# Designing a minibinder for a phage integrase N-terminal domain

The site on this bacterial phage integrase N-terminal SAM-like domain-containing protein posed a problem of mixed chemistry. Its helices presented aromatic and aliphatic side chains among lysines, glutamates and histidines, so a binder had to cover greasy surface while accommodating the polar groups beside it.

Target sequence: MYGKKLFEQVKDKIRVKHYSINTEKTYAHWIYHYVLFHNKKHPKDMGKPEIEAFLTSLAKQSMAATTQNQALNAIMFLYNDILGISMKEANRNHTERR

Starting binder, 64 residues: MTDEERFQLFLSWPKADQLRIINRFPEAEAEGEEILARKLGLTPREVVDFLFRAFDRYLDELAQ

This is the structural model for those sequences.
Amino acid sequence: MYGKKLFEQVKDKIRVKHYSINTEKTYAHWIYHYVLFHNKKHPKDMGKPEIEAFLTSLAKQSMAATTQNQALNAIMFLYNDILGISMKEANRNHTERR
Amino acid sequence: MTDEERFQLFLSWPKADQLRIINRFPEAEAEGEEILARKLGLTPREVVDFLFRAFDRYLDELAQ
């Protein structure tokens, strides 16, 4: 009893929001890598430090800014929409721009 | 072949081969998806459903 598989929840929520199949794939892959980067720790036990560490690792790999934004969008979707946890402060801060 | 039979076939591959496909980043995923489609006879839509299932399987192995 439970429908707790993480990627079943991701799939169901994406379908309710009518996101494209391409967005579906991209979000699933980013969420998977985020969890894997932190040794498969459950996202409910992670937060802003873990999100920032993951994004920093992408930047250190010289990934494009658009790629890093895709990852952030997927992770924000995970927390805001799947887990019901507001992670607005995990966004890149406008002060970083300088 | 049913979806379950395909999934079990994938799980029978050497673990390194499984991880080489599953752990690709999204921008590099197209090659892995093509390998899955070719080796397992999956349509593009079936590949997406397969990946979701594989991701849950791998995460479940470390969960309680």

All structures and binding effects described here came from computation, and none was measured. In each round, a script mutated the best binder so far, called the reference, and the variant was compared with it.

## Round 1: L to M at position 51, F to Y at position 52, A to W at position 63

Together, these mutations were computed to be favorable, and the variant became the reference. All lay in the binder's fourth helix. M51 rested against target H29, as leucine had. Y52 kept most of the phenylalanine's packing, including target F7, K11 and A28, and its hydroxyl allowed a hydrogen bond to target E24.

Alanine at 63 had made no lasting contact, whereas W63 reached target V35, H42 and P43 and hydrogen-bonded to the backbone of N39. This round alone could not apportion the credit.

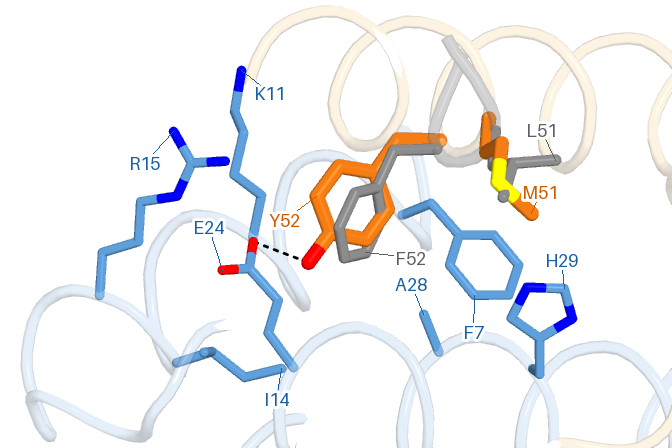
F to Y at position 52 and L to M at position 51 near target F7, E24 and H29, with old side chains gray, new ones orange and target residues blue. Each close-up shows one of several predicted models, with close polar atoms joined by dashes; a bond that most other predictions lack is treated as absent in the text.

## Round 2: W to H at position 63

Histidine here was predicted to be harmful. It lay against target K40, giving up the tryptophan's packing on V35, H42 and P43 and its bond to the N39 backbone. The smaller, more polar ring probably could not span this patch at the end of a target helix.

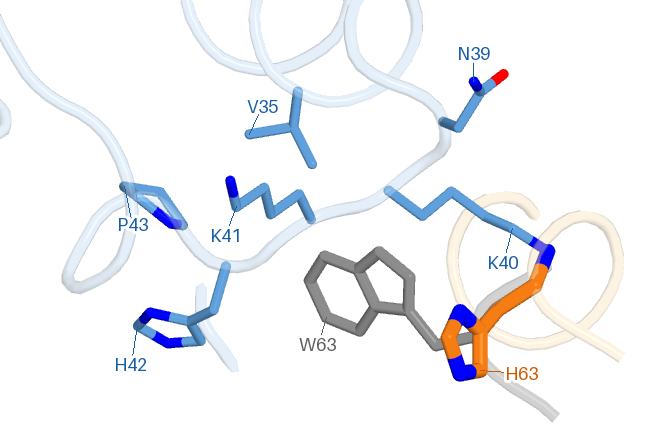
W to H at position 63, with target V35, N39, K40, H42 and P43.

## Round 3: E to G at position 27

Removing this side chain was predicted to be harmless but no improvement, so the reference stayed. Binder E27, in a loop, had only grazed target T67, and glycine merely brushed target H29. Nearby, binder R24 and F25 lost contacts with target H33, and F25 left M63, suggesting that these loop contacts were individually dispensable.

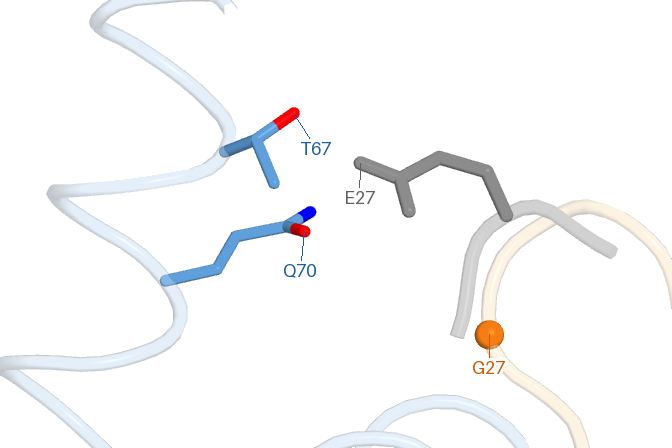
E to G at position 27, with target T67 and Q70.

## Round 4: F to P at position 55

Proline brought a large predicted loss, and the complex could not be modelled with confidence. Binder F55 had sat among target F7, A28, H29 and Y32. Proline lacks both that reach and the amide hydrogen a helix needs, so it probably disturbed the fourth helix as well as the packing.

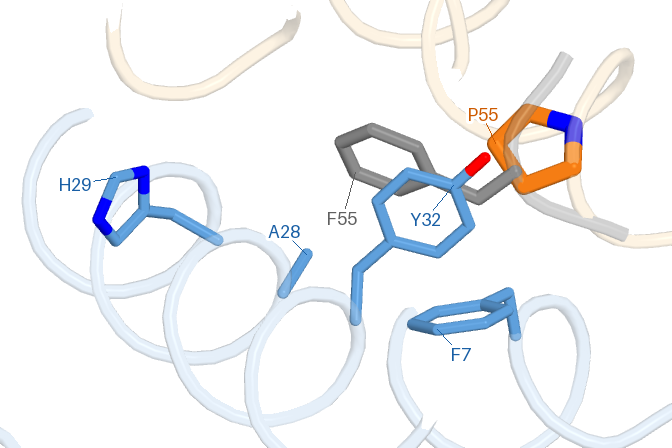
F to P at position 55, with target F7, A28, H29 and Y32.

## Round 5: E to G at position 27, P to A at position 44, R to Q at position 45

This combination was predicted to be tolerated, leaving the reference unchanged. Binder positions 27 and 44 lost only glancing contacts. Binder R45 had packed on target I21 and formed a salt bridge with E24, but also lay near the positive R15. Q45 hardly reached any of them, so losing an attraction may have been offset by losing a repulsion.

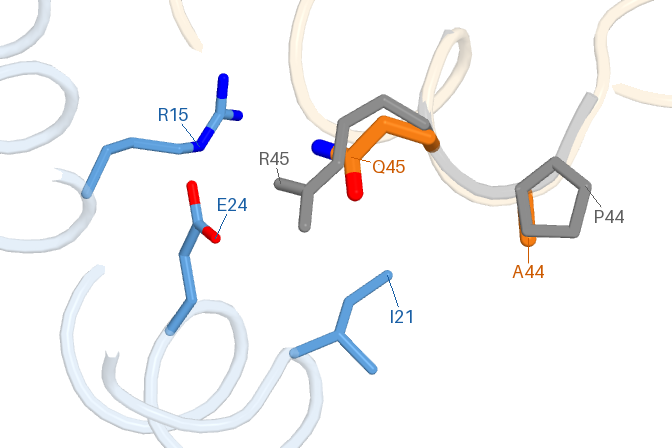
R to Q at position 45 and P to A at position 44, with target R15, I21 and E24.

## Round 6: E to H at position 27, E to L at position 33, D to P at position 56

The set was computed to be strongly unfavorable, with no reliable binding pose. Leucine could not keep the salt bridge from binder E33, in the third helix, to target K25. Binder D56 had hydrogen-bonded to the backbone of target L6, F7 and E8, where a helix begins and exposed amides welcome a carboxylate. Proline could not supply that and may have kinked the binder, although its share was not isolated.

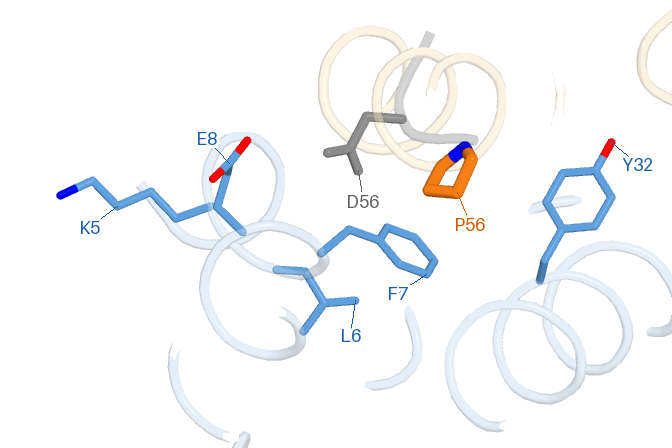
D to P at position 56, with target K5, L6, F7 and E8.

## Round 7: Y to W at position 52, F to P at position 55, D to E at position 56

These mutations were predicted to be severely damaging, and no trustworthy pose emerged. They altered a run of binder residues that had all touched target F7. Proline at 55 had been enough for such a result by itself, so little could be learned about the bulkier ring or the longer acid.

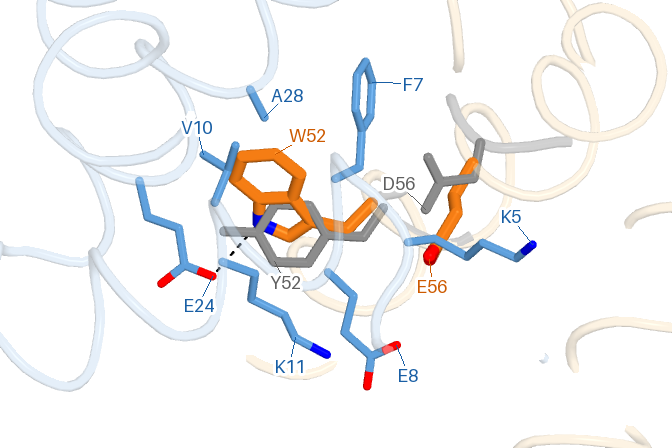
Y to W at position 52 and D to E at position 56, with target K5, F7, K11 and E24.

## Round 8: R to H at position 24, R to F at position 45, Y to R at position 52

The result was a predicted loss. Binder H24 lacked the arginine's backbone hydrogen bond with target H33, and binder F45 gave up the salt bridge to target E24. Binder R52 still lay on target F7 but lost the tyrosine's contacts with E24 and A28 and brought positive charge close to K11. That repulsion was one plausible contributor.

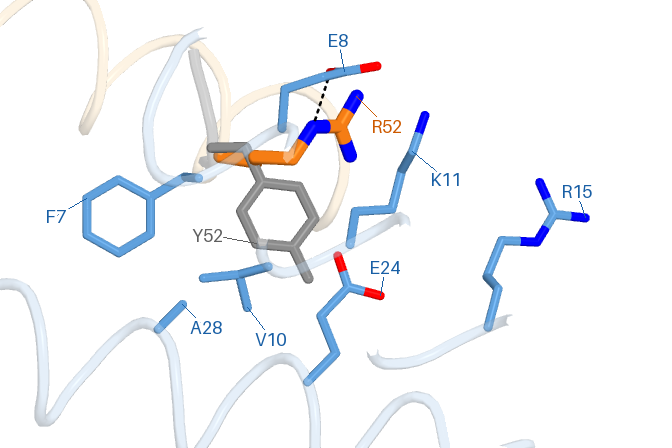
Y to R at position 52, with target F7, E8, K11, E24 and A28.

## Round 9: E to Q at position 27, F to L at position 55, L to M at position 59

Although conservative, these changes were computed to be unfavorable. Binder Q27 remained peripheral, and M59 kept the leucine's partners, target F7, Y32 and V35. Binder L55 held target F7 and Y32 but no longer reached A28 or H29. A short, branched side chain may have underfilled this space, though it was not tested alone.

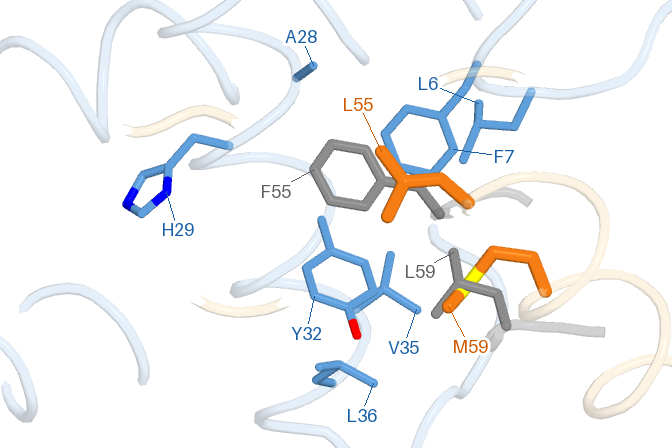
L to M at position 59 and F to L at position 55, with target F7, A28, H29, Y32 and V35.

## Round 10: F to W at position 25

Tryptophan was predicted to be advantageous, and the variant became the reference. Binder F25 had lain on target W30, H33 and M63. W25 instead packed against target K25 and made a backbone hydrogen bond with H29, while binder P26 shifted from target W30 to K25. An indole can cover a lysine's hydrocarbon stem well, but with other loop bonds lost, the contacts did not clearly explain the gain.

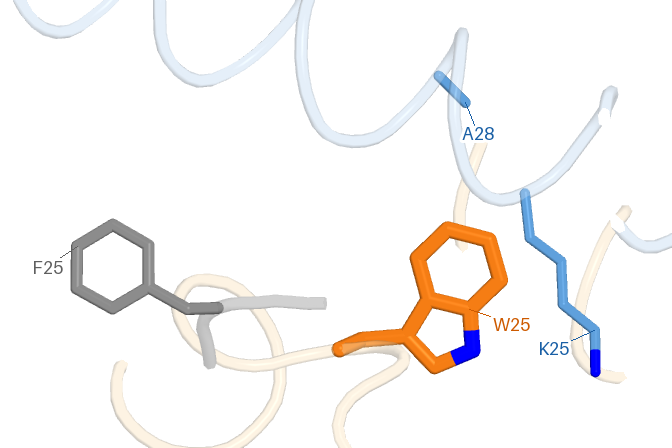
F to W at position 25, with target K25 and A28 and the old binder laid onto the new pose.

## Round 11: D to Y at position 49, Y to K at position 52, D to I at position 56

A large predicted loss followed, and the binder could not be placed confidently. The mutations removed the groups behind binder D49's salt bridge to target R15, Y52's hydrogen bond to target E24 and D56's bonds to the target backbone. Stripping acids and adding a lysine probably suited this largely basic stretch poorly.

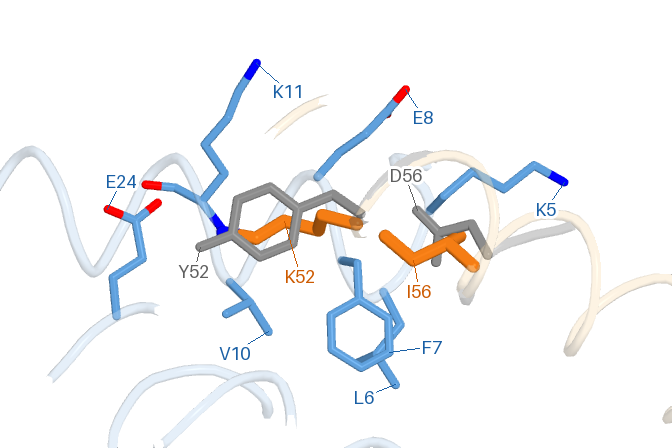
Y to K at position 52 and D to I at position 56, with target K5, F7, K11 and E24 and the variant laid onto the earlier design's pose.

## Round 12: P to N at position 26, D to E at position 56, L to E at position 62

The combination was predicted to be very harmful. Binder N26 kept the proline's contact with target H29 but lost K25, and binder E62 lay on target K40, whereas leucine had touched L36. Binder E56 bonded to the backbone of target E8 but no longer to L6 or F7, and the salt bridge from binder D60 to target K5 disappeared. Several small disruptions may have added up.

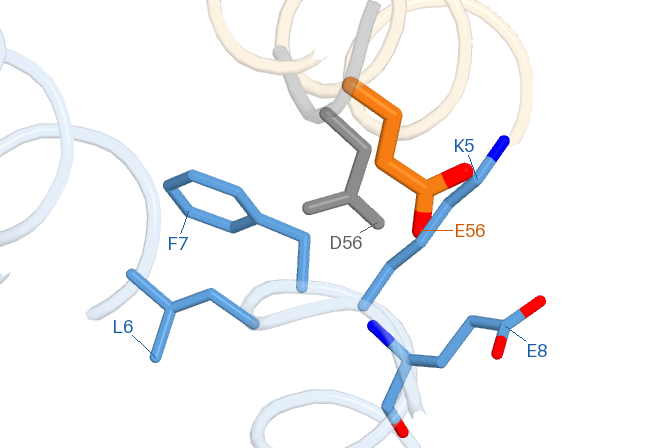
D to E at position 56, with target K5, L6, F7 and E8.

## Round 13: D to E at position 56

On its own, glutamate was computed to be unfavorable. It still packed on target K5 and F7 and bonded to the L6 and F7 backbone, but missed E8. Binder W63 also lost a hydrogen bond to the target K41 backbone. With the charge unchanged, the extra methylene probably spoiled the carboxylate's fit over the start of the target helix.

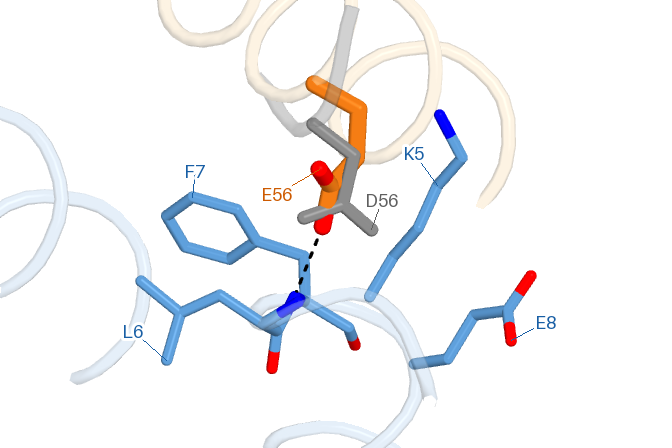
D to E at position 56, shown against target K5, L6, F7 and E8.

## Round 14: R to E at position 45

Reversing this charge was predicted to be damaging. Binder R45 had packed on target R15 and I21 and paired with E24, whereas E45 found no stable partner, even in R15. Since glutamine had been tolerated in an earlier combination, repulsion from target E24 may have mattered more than the missing salt bridge.

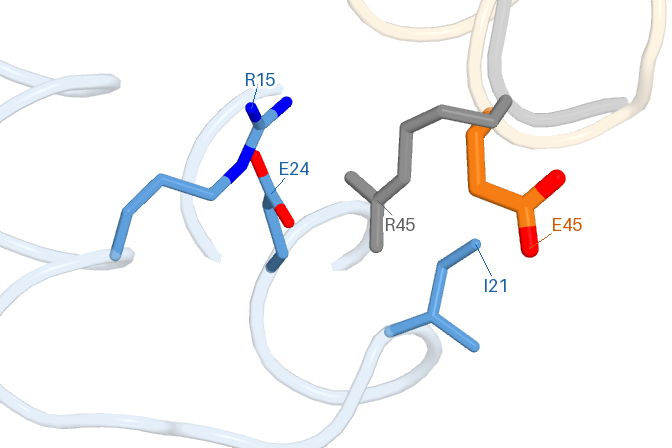
R to E at position 45, with target R15, I21 and E24.

## Round 15: V to L at position 48

The larger side chain gave a predicted loss. Binder V48 had fitted against target I21, E24 and K25, while leucine missed I21. The binder's loop also shifted, with W25 leaving target K25 for W30. Valine's compact shape probably let the fourth helix sit better here.

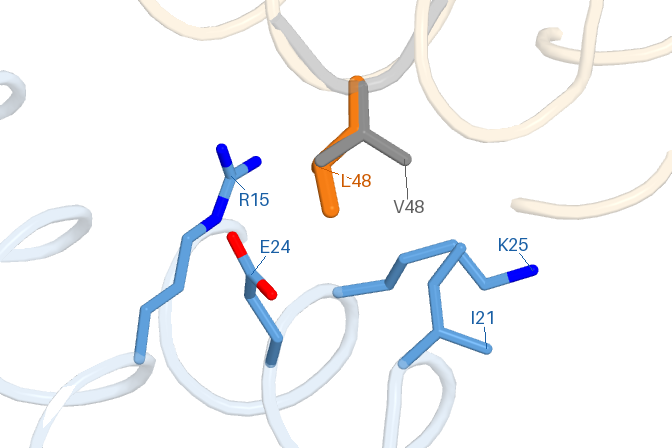
V to L at position 48, with target I21, E24 and K25.

## Round 16: W to F at position 25, F to I at position 50, F to M at position 55

Jointly, these mutations were predicted to be helpful, and the variant became the reference. Binder F25 returned to target W30, H33 and M63, and the backbones of binder I21 and R24 gained hydrogen bonds with target H29 and H33, respectively. Position 50 stayed clear of the target.

Binder M55 covered target F7, A28 and Y32 and also reached H29, which phenylalanine had not touched in the outgoing reference. An unbranched, flexible chain may have followed this surface better than leucine, but no mutation could be credited separately.

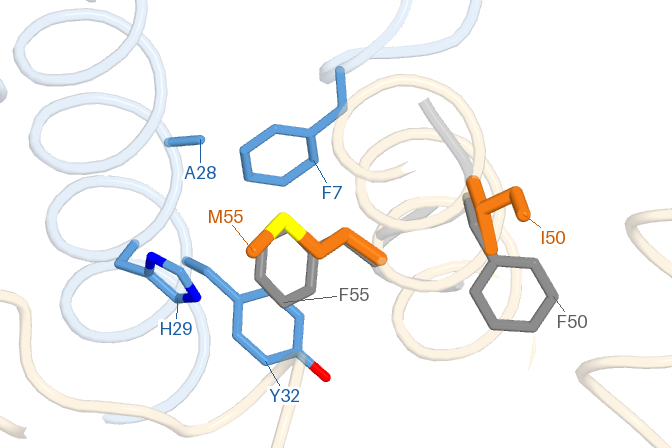
F to M at position 55 and F to I at position 50, with target F7, A28, H29 and Y32.

## Round 17: F to A at position 25, P to Q at position 26, L to V at position 59

This set was computed to be highly unfavorable. Binder A25 gave up target W30, H33 and M63, binder Q26 lost the proline's hold on target T26, H29 and W30, and neighboring backbone hydrogen bonds vanished. Binder V59 retained target F7, Y32 and V35. The contacts pointed toward the loop, although the smaller valine may have contributed.

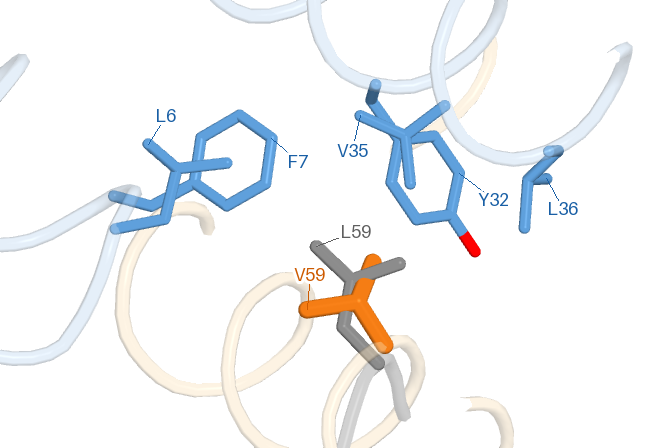
L to V at position 59, with target F7, Y32 and V35.

## The final design

The best design came from round 16, with a confidently modelled interface and a large predicted gain over the start. It carried F to I at position 50, L to M at 51, F to Y at 52, F to M at 55 and A to W at 63.

Final sequence: MTDEERFQLFLSWPKADQLRIINRFPEAEAEGEEILARKLGLTPREVVDIMYRAMDRYLDELWQ

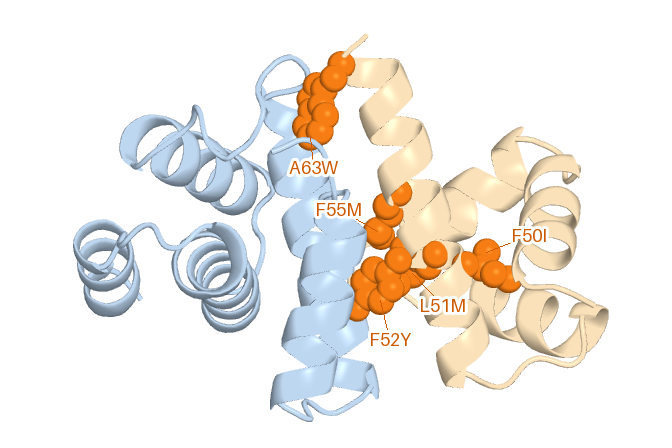
The final complex, with the target pale blue, the binder pale orange and side chains that differ from the start as orange spheres.

## What the predictions favor

The predictions favored an unbroken fourth helix laying hydrophobic side chains across target F7, A28, H29, Y32 and V35. The best design used binder M51, Y52, M55 and L59, with the tyrosine also bonding to target E24, though these choices were tested only in combinations. Single mutations supported compact valine at 48, short aspartate at 56 to meet the target's L6 to E8 backbone, and tryptophan at 63 beside target H42 and P43.

Binder D49, E33 and D60 supplied acids for target R15, K25 and K5. The binder's loop fared best with an aromatic residue at 25 and proline at 26, while position 27 could do without a side chain.

The predictions argued against proline within the fourth helix, lengthening the side chain at 48 or 56, histidine at 63 and glutamate at 45. Combinations that put a positive charge at 52, or removed both loop rings at 25 and 26, were also computed to be unfavorable.